# Mutations in an antibody Fv against a TfoX N-terminal domain-containing protein

The target was a TfoX N-terminal domain-containing protein, whose residues are written without a prefix: MDVTNSNADAINTYNELAQELAATNDDVTLGKMFGMPCINVNRKAFAGLFQDDMVFKLTGDAHAQALQLEGARLFDPSNMGRPMKEWVQVPFAHAASWAGMAAHALAYVGKR

The starting Fv had heavy (H:) and light (L:) chains, each numbered sequentially: VH: EVTLKESGPALVKPTQTLTLTCTFSGFSLSTSGIGVGWIRQPPGKALEWLANIYSNDDKDYNPSLKNRLTISKDTSKNQVVLTMTNMDPVDTATYYCARIVRTRFDVWGQGTMVTVSS VL: DIQMTQSPSSLSASVGDRVTITCLASEDNPIGFAWYQQKPGKAPKLLIYAADILQSGVPSRFSGSGSGTDYTLTISSLQPEDFATYYCQQAANNQVTFGGGTKVEIK

Co-folded model of the target and the binder:
Amino acid sequence: MDVTNSNADAINTYNELAQELAATNDDVTLGKMFGMPCINVNRKAFAGLFQDDMVFKLTGDAHAQALQLEGARLFDPSNMGRPMKEWVQVPFAHAASWAGMAAHALAYVGKR
Amino acid sequence: EVTLKESGPALVKPTQTLTLTCTFSGFSLSTSGIGVGWIRQPPGKALEWLANIYSNDDKDYNPSLKNRLTISKDTSKNQVVLTMTNMDPVDTATYYCARIVRTRFDVWGQGTMVTVSS
Amino acid sequence: DIQMTQSPSSLSASVGDRVTITCLASEDNPIGFAWYQQKPGKAPKLLIYAADILQSGVPSRFSGSGSGTDYTLTISSLQPEDFATYYCQQAANNQVTFGGGTKVEIK
Repeated sequence: MDVTNSNADAINTYNELAQELAATNDDVTLGKMFGMPCINVNRKAFAGLFQDDMVFKLTGDAHAQALQLEGARLFDPSNMGRPMKEWVQVPFAHAASWAGMAAHALAYVGKR
Repeated sequence: EVTLKESGPALVKPTQTLTLTCTFSGFSLSTSGIGVGWIRQPPGKALEWLANIYSNDDKDYNPSLKNRLTISKDTSKNQVVLTMTNMDPVDTATYYCARIVRTRFDVWGQGTMVTVSS
Repeated sequence: DIQMTQSPSSLSASVGDRVTITCLASEDNPIGFAWYQQKPGKAPKLLIYAADILQSGVPSRFSGSGSGTDYTLTISSLQPEDFATYYCQQAANNQVTFGGGTKVEIK
């Protein structure tokens, strides 16, 4: 159960953040893509839960800052060295930063 | 090597229930991020997604067919089963199962043709 | 529900031509976006996933791009084995939707 507690902690932290974003932003909706939880603004995905980590669509300083967190990397859904350039995968170890990254991603993607 | 194979009846009468089995090898449905989906294709027409099942037993169904579809898995047998009720001649199609790896259908079975006619 | 508009429905081209196929998706979710190739009598084959990532073993003449809700598959120099039907696919909102397909035929 301790292994599932680690996963459960990530899932619970994500769900709390996602539900708060949806509750406080009329344009934000929650959904899934192939069972992967995603957060959308105006039908545009800006964040999601991948394994125990969150992924965020970021630009500019927020993108660079997210990549400097230990263990963060460009999101590579295949794990085959072909990462998505605007999407940063941020480990659960940095979950304290998730809300800030989500706010930046929402602002970035929501303006379009 | 990852393979999937569809099996079931080639002929079904209208109103009957179709049961299809996807038997796969080279991967396990106990692995996180893995799933199996069902897609069909009527002769000469486009692909139509039916249902997905994932390693955590989560399920997604095509909303237009949701009340007719049931998907289940038997991880120990490496099988996924799709049941579709109240078959009609418009349901005549080739039915495929395919492996889901987190974001895509990466390996497909060869498909099985199901004809619905009286 | 996901809406997908794939165009053109068919095209004729010669070996060596540059071919472009377009999908308009109601969801802007490139992570769940993929392209498939299907030859007559065969199962579909994954070409591109996450909008622009080439599947292993797929020739580099295939490329994908996407801007918001507009996605494009490009074949830079059409080869004889590329005459097939191509499908886009989006995954979002607990659903998967395929485009209507584009049949690429010999001119």

All structures and binding effects were predicted computationally, and experiments might give different results.

## Round 1: L:A92Q and L:V96F

Together, L:A92Q and L:V96F in CDR-L3 were predicted to impair binding severely. In the starting design, L:A92 grazed K32 and L:V96 rested against F34. The variant could not be placed reliably on the target. Crowding by the larger side chains was plausible, but neither mutation could be singled out.

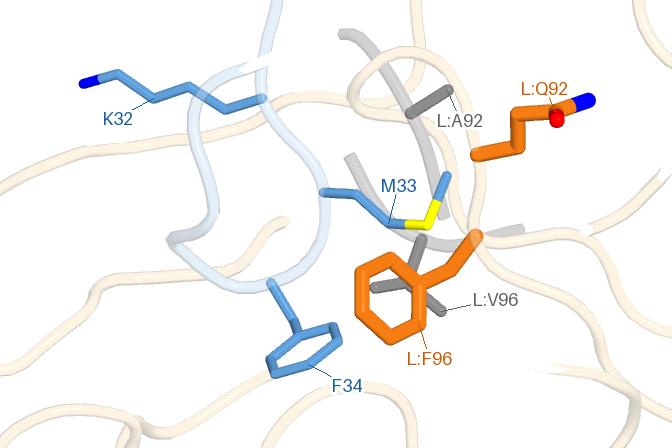
L:V96F and L:A92Q with K32, M33 and F34, showing old side chains in gray, new ones in orange and target residues in blue. Dashes in these pictures mark polar contacts in a single prediction; only those that persist from model to model count as bonds in the text.

## Round 2: L:P30D

The CDR-L1 mutation L:P30D was expected to leave affinity about the same. Proline lay against M84; aspartate kept that contact, formed a salt bridge with K57, and met W87 through packing and a hydrogen bond. The cost of stripping water from the carboxylate may have offset these additions.

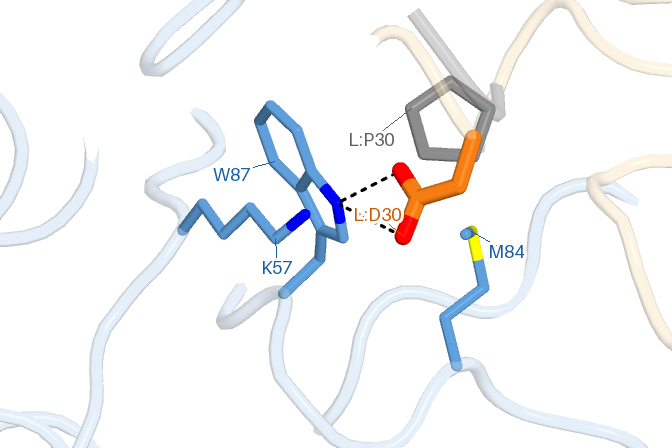
L:P30D with target residues K57, M84 and W87.

## Round 3: L:N29M

L:N29M, also in CDR-L1, had little predicted effect on binding. Asparagine contacted A45, while the longer, nonpolar methionine also reached M33 and C38. Nearby, L:A91 gained M33 and L:I31 exchanged W87 for P77, but the rearranged packing brought no net benefit.

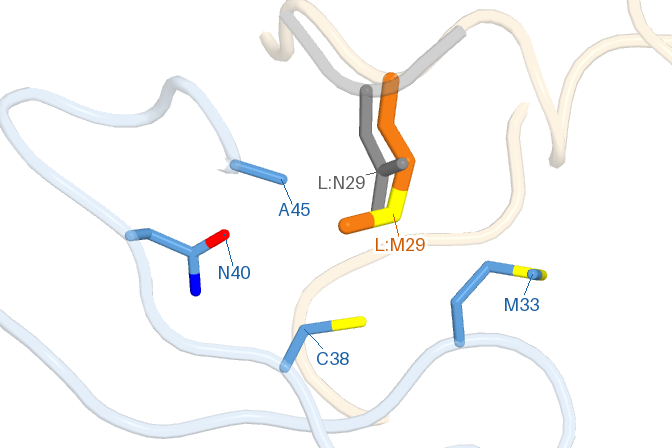
L:N29M with M33, C38, N40 and A45 of the target.

## Round 4: H:Y54V

In CDR-H2, H:Y54V was predicted to weaken binding greatly. Tyrosine had covered F34 and G35 and hydrogen-bonded to the G35 backbone. No dependable bound structure emerged with valine, which probably lacked the reach and the hydroxyl that this site favored.

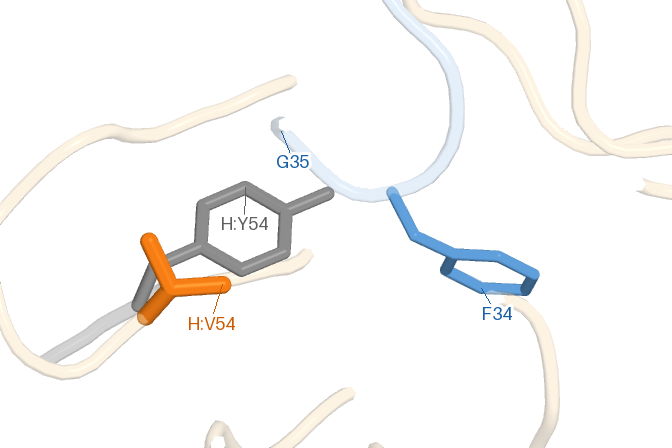
H:Y54V laid onto the earlier design's pose, with F34 and G35.

## Round 5: H:V101Y

H:V101Y in CDR-H3 was predicted to improve binding, and the variant became the running best. Valine had made no lasting target contact, and tyrosine only brushed S78. However, H:R102 gained a hydrogen bond to the P77 backbone, and the L:L54 backbone gained one to R82. The benefit may therefore have been indirect, through better seating against this target loop.

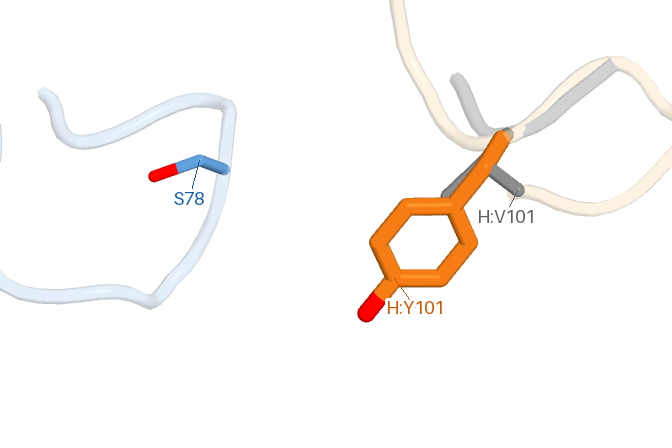
H:V101Y with target residue S78.

## Round 6: H:T103S and L:D28N

Combining H:T103S in CDR-H3 with L:D28N in CDR-L1 was expected to reduce affinity sharply. H:T103 had touched M33, while L:D28 lay against K44 and formed backbone-to-backbone hydrogen bonds with R43 and A45. Removing a methyl group and a negative charge left the binding geometry uncertain, and this round could not separate their effects.

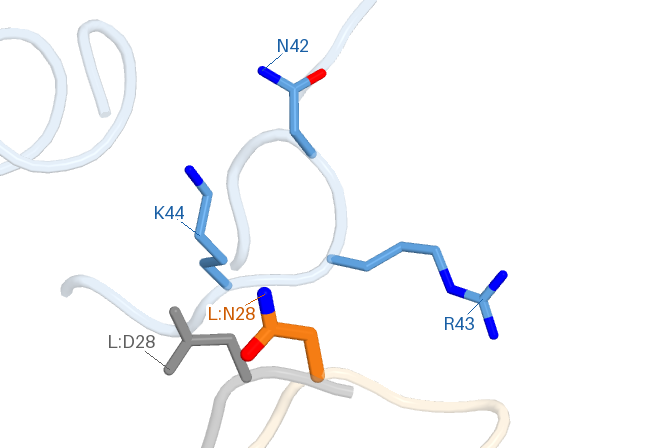
L:D28N with N42, R43 and K44 of the target.

## Round 7: L:V96K

L:V96K was predicted to diminish binding markedly. Valine had provided a compact, nonpolar surface for F34, and the lysine variant yielded no trustworthy complex. As with phenylalanine in round 1, the side chain may have been too large, here with the added cost of burying a charge.

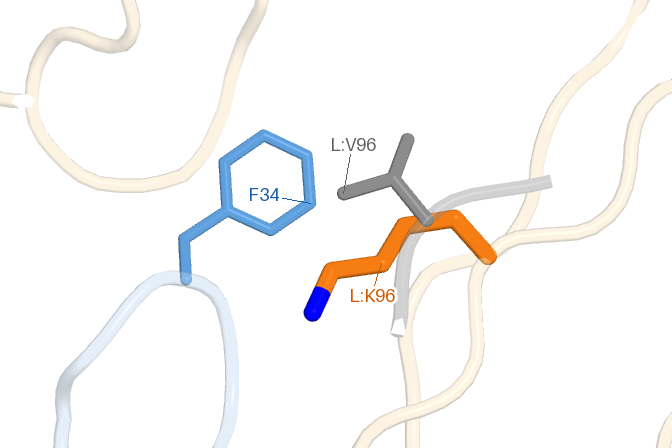
L:V96K with target residue F34.

## Round 8: L:D28N

Alone, L:D28N was predicted to weaken binding. Asparagine retained the K44 contact and the backbone bond to R43 but lost the bond to A45. Packing also lapsed between L:N29 and A45, L:I31 and F75, and H:T103 and M33. The negative charge had perhaps helped hold the loop beside the basic R43 and K44. The steeper decline in round 6 suggested that H:T103S had added harm in that pairing.

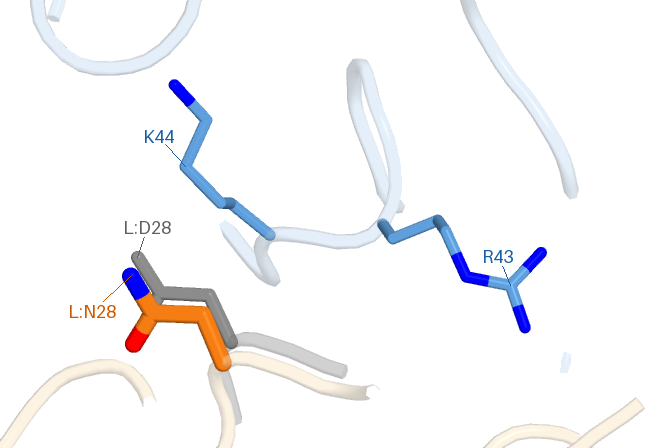
L:D28N with target residues R43 and K44.

## Round 9: H:S32T

Predicted binding was essentially unchanged by H:S32T in CDR-H1. Neither serine nor threonine engaged the target consistently, so the extra methyl group apparently had little to act on.

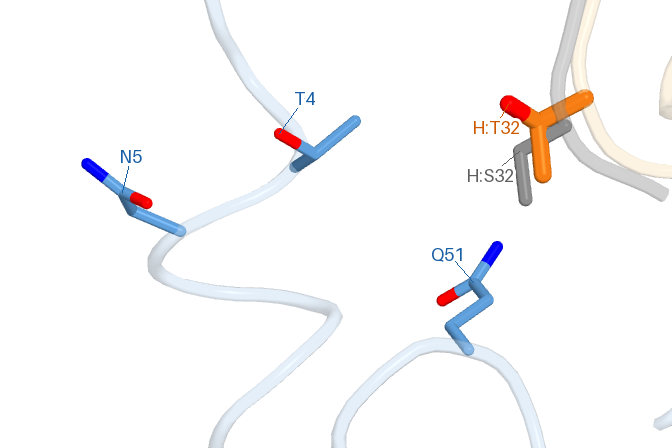
H:S32T with T4, N5 and Q51 of the target.

## Round 10: L:D52S and L:Q55E

The CDR-L2 pair L:D52S and L:Q55E was predicted to boost binding substantially, and both entered the running best. Neither position held a stable target contact before or after, and a salt bridge from H:D60 to K32 disappeared. The contacts thus did not explain the gain. Relocating a negative charge may have helped at longer range, but neither mutation was tested alone.

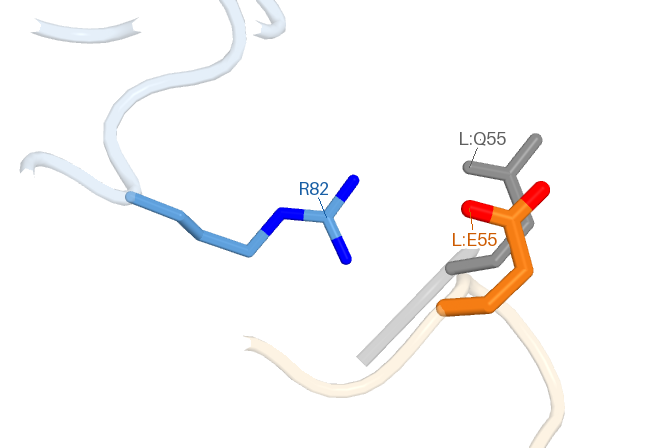
L:Q55E with target residue R82.

## Round 11: L:P30E

L:P30E was expected to enhance affinity and was carried forward. Proline in the running best contacted M84 and W87. Glutamate preserved both contacts, hydrogen-bonded to W87, and lay along K57 while forming a salt bridge with it; H:Y101 also settled against S78. Aspartate had made similar polar contacts without benefit, so the extra methylene may have allowed better geometry, although the two were tried in different backgrounds.

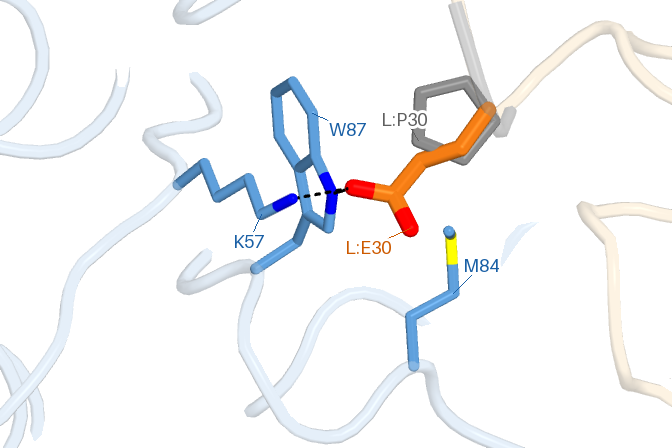
L:P30E with K57, M84 and W87 of the target.

## Round 12: H:T103Y

H:T103Y was predicted neither to strengthen nor to weaken binding appreciably, and it was not kept. Threonine touched only M33, whereas tyrosine extended to F34, M36 and F50 as well. Further packing appeared elsewhere, but H:Y101 lost its hold on S78. The broader interface evidently offered no overall advantage.

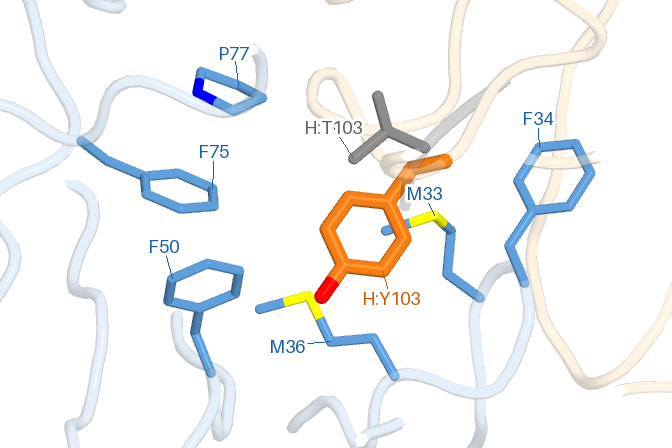
H:T103Y with target residues M33, F34, M36, F50, F75 and P77.

## Round 13: L:N29D

L:N29D was predicted to impair binding strongly. Asparagine now contacted both M33 and A45, but aspartate kept only M33. Packing was also lost at H:Y101, at H:T103 and between L:E30 and K57, despite new contacts with K32. Since methionine had been tolerated, the likely problem was a charge in largely nonpolar surroundings.

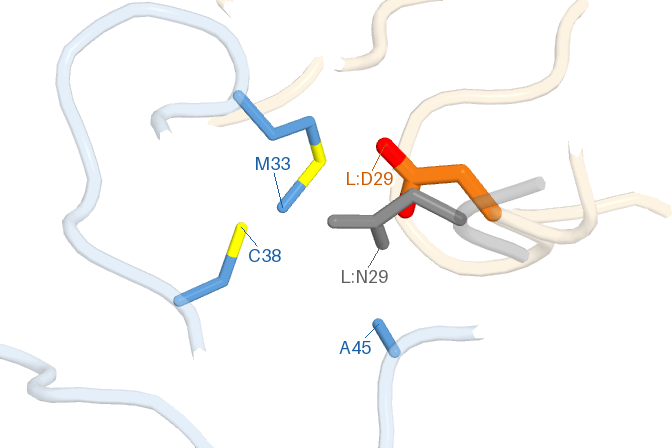
L:N29D with M33, C38 and A45 of the target.

## Round 14: L:I53L

With L:I53L in CDR-L2, expected affinity stayed level, and isoleucine was retained. Leucine preserved the contact with R82 and added P77, suggesting that either hydrophobic isomer suited this loop.

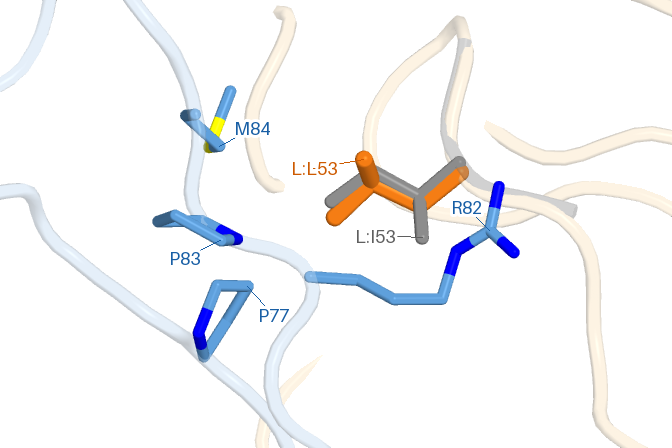
L:I53L with target residues P77, R82, P83 and M84.

## Round 15: H:Y101H and L:N94D

H:Y101H and L:N94D together were predicted to leave binding much as it was, so the running best stood. Histidine only skimmed S78, where tyrosine had packed. In CDR-L3, aspartate maintained the hydrogen bonding of asparagine to the K32 backbone. Both mutations may have been tolerated, or their effects may have cancelled.

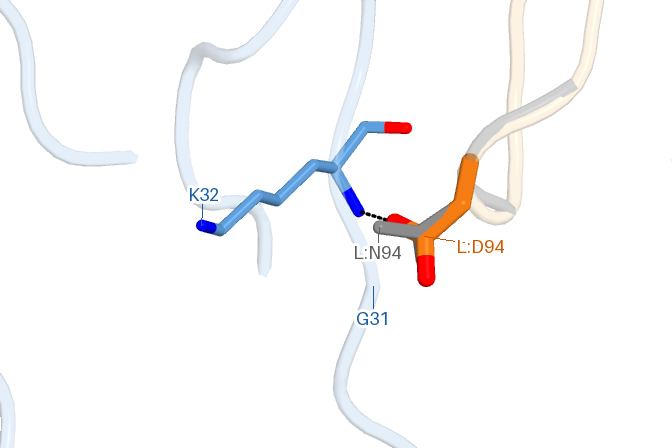
L:N94D with G31 and K32 of the target.

## Round 16: H:I100Y and L:I31L

Pairing H:I100Y in CDR-H3 with L:I31L in CDR-L1 was expected to reduce affinity greatly. H:I100 had abutted F34, and L:I31 had nestled among M33, F75, M84 and W87. The variant had no reliable binding orientation. Either hydrophobic site could have been sensitive to side-chain shape.

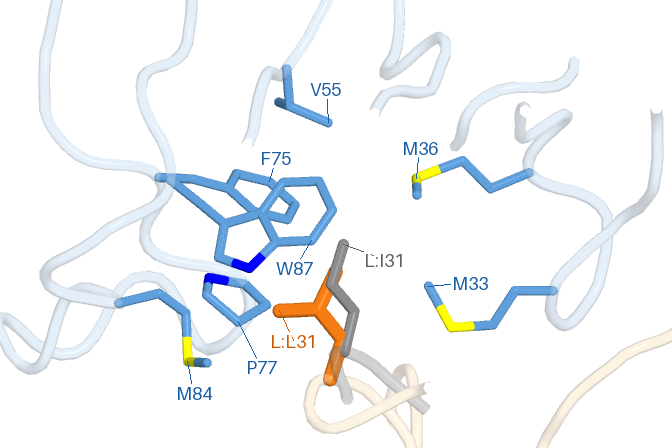
L:I31L with target residues including M33, F75, M84 and W87.

## The design with H:V101Y, L:P30E, L:D52S and L:Q55E

The overall best design carried these four mutations and was predicted to bind far more strongly than the start: VH: EVTLKESGPALVKPTQTLTLTCTFSGFSLSTSGIGVGWIRQPPGKALEWLANIYSNDDKDYNPSLKNRLTISKDTSKNQVVLTMTNMDPVDTATYYCARIYRTRFDVWGQGTMVTVSS VL: DIQMTQSPSSLSASVGDRVTITCLASEDNEIGFAWYQQKPGKAPKLLIYAASILESGVPSRFSGSGSGTDYTLTISSLQPEDFATYYCQQAANNQVTFGGGTKVEIK

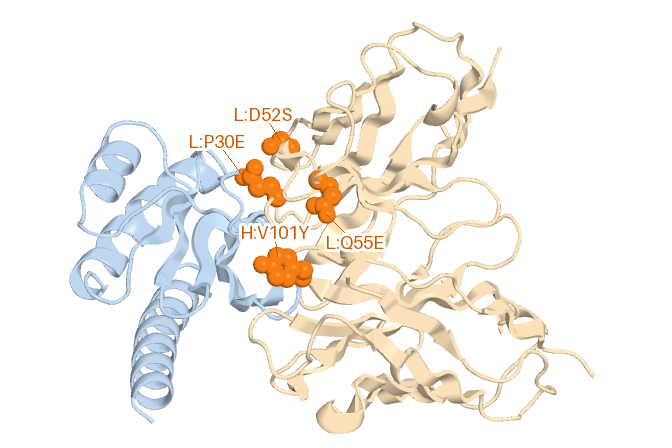
The final complex, with the target in pale blue, the binder in pale orange and the side chains that differ from the start as orange spheres.

The predictions favored a close-fitting enclosure for F34, built from H:Y54, H:I100, H:F105, L:Q89, L:A91 and L:V96, with tyrosine at H:54 and a small hydrophobic side chain at L:96. In CDR-L1, they favored aspartate at L:28 beside R43 and K44, an uncharged residue at L:29, glutamate at L:30 to reach K57 and W87, and hydrophobic packing at L:31. Tyrosine was preferred to valine at H:101, near S78, while L:S52 and L:E55 were supported only as a pair. Salt bridges from H:D58 to K32 and from L:E27 to R43 also featured in the model but were not tested by mutation.

The changes to avoid, by these predictions, were shrinking H:Y54, placing charge or probably bulk at L:96, neutralizing L:D28 and making L:29 acidic. Additional contacts alone did not reliably improve predicted binding.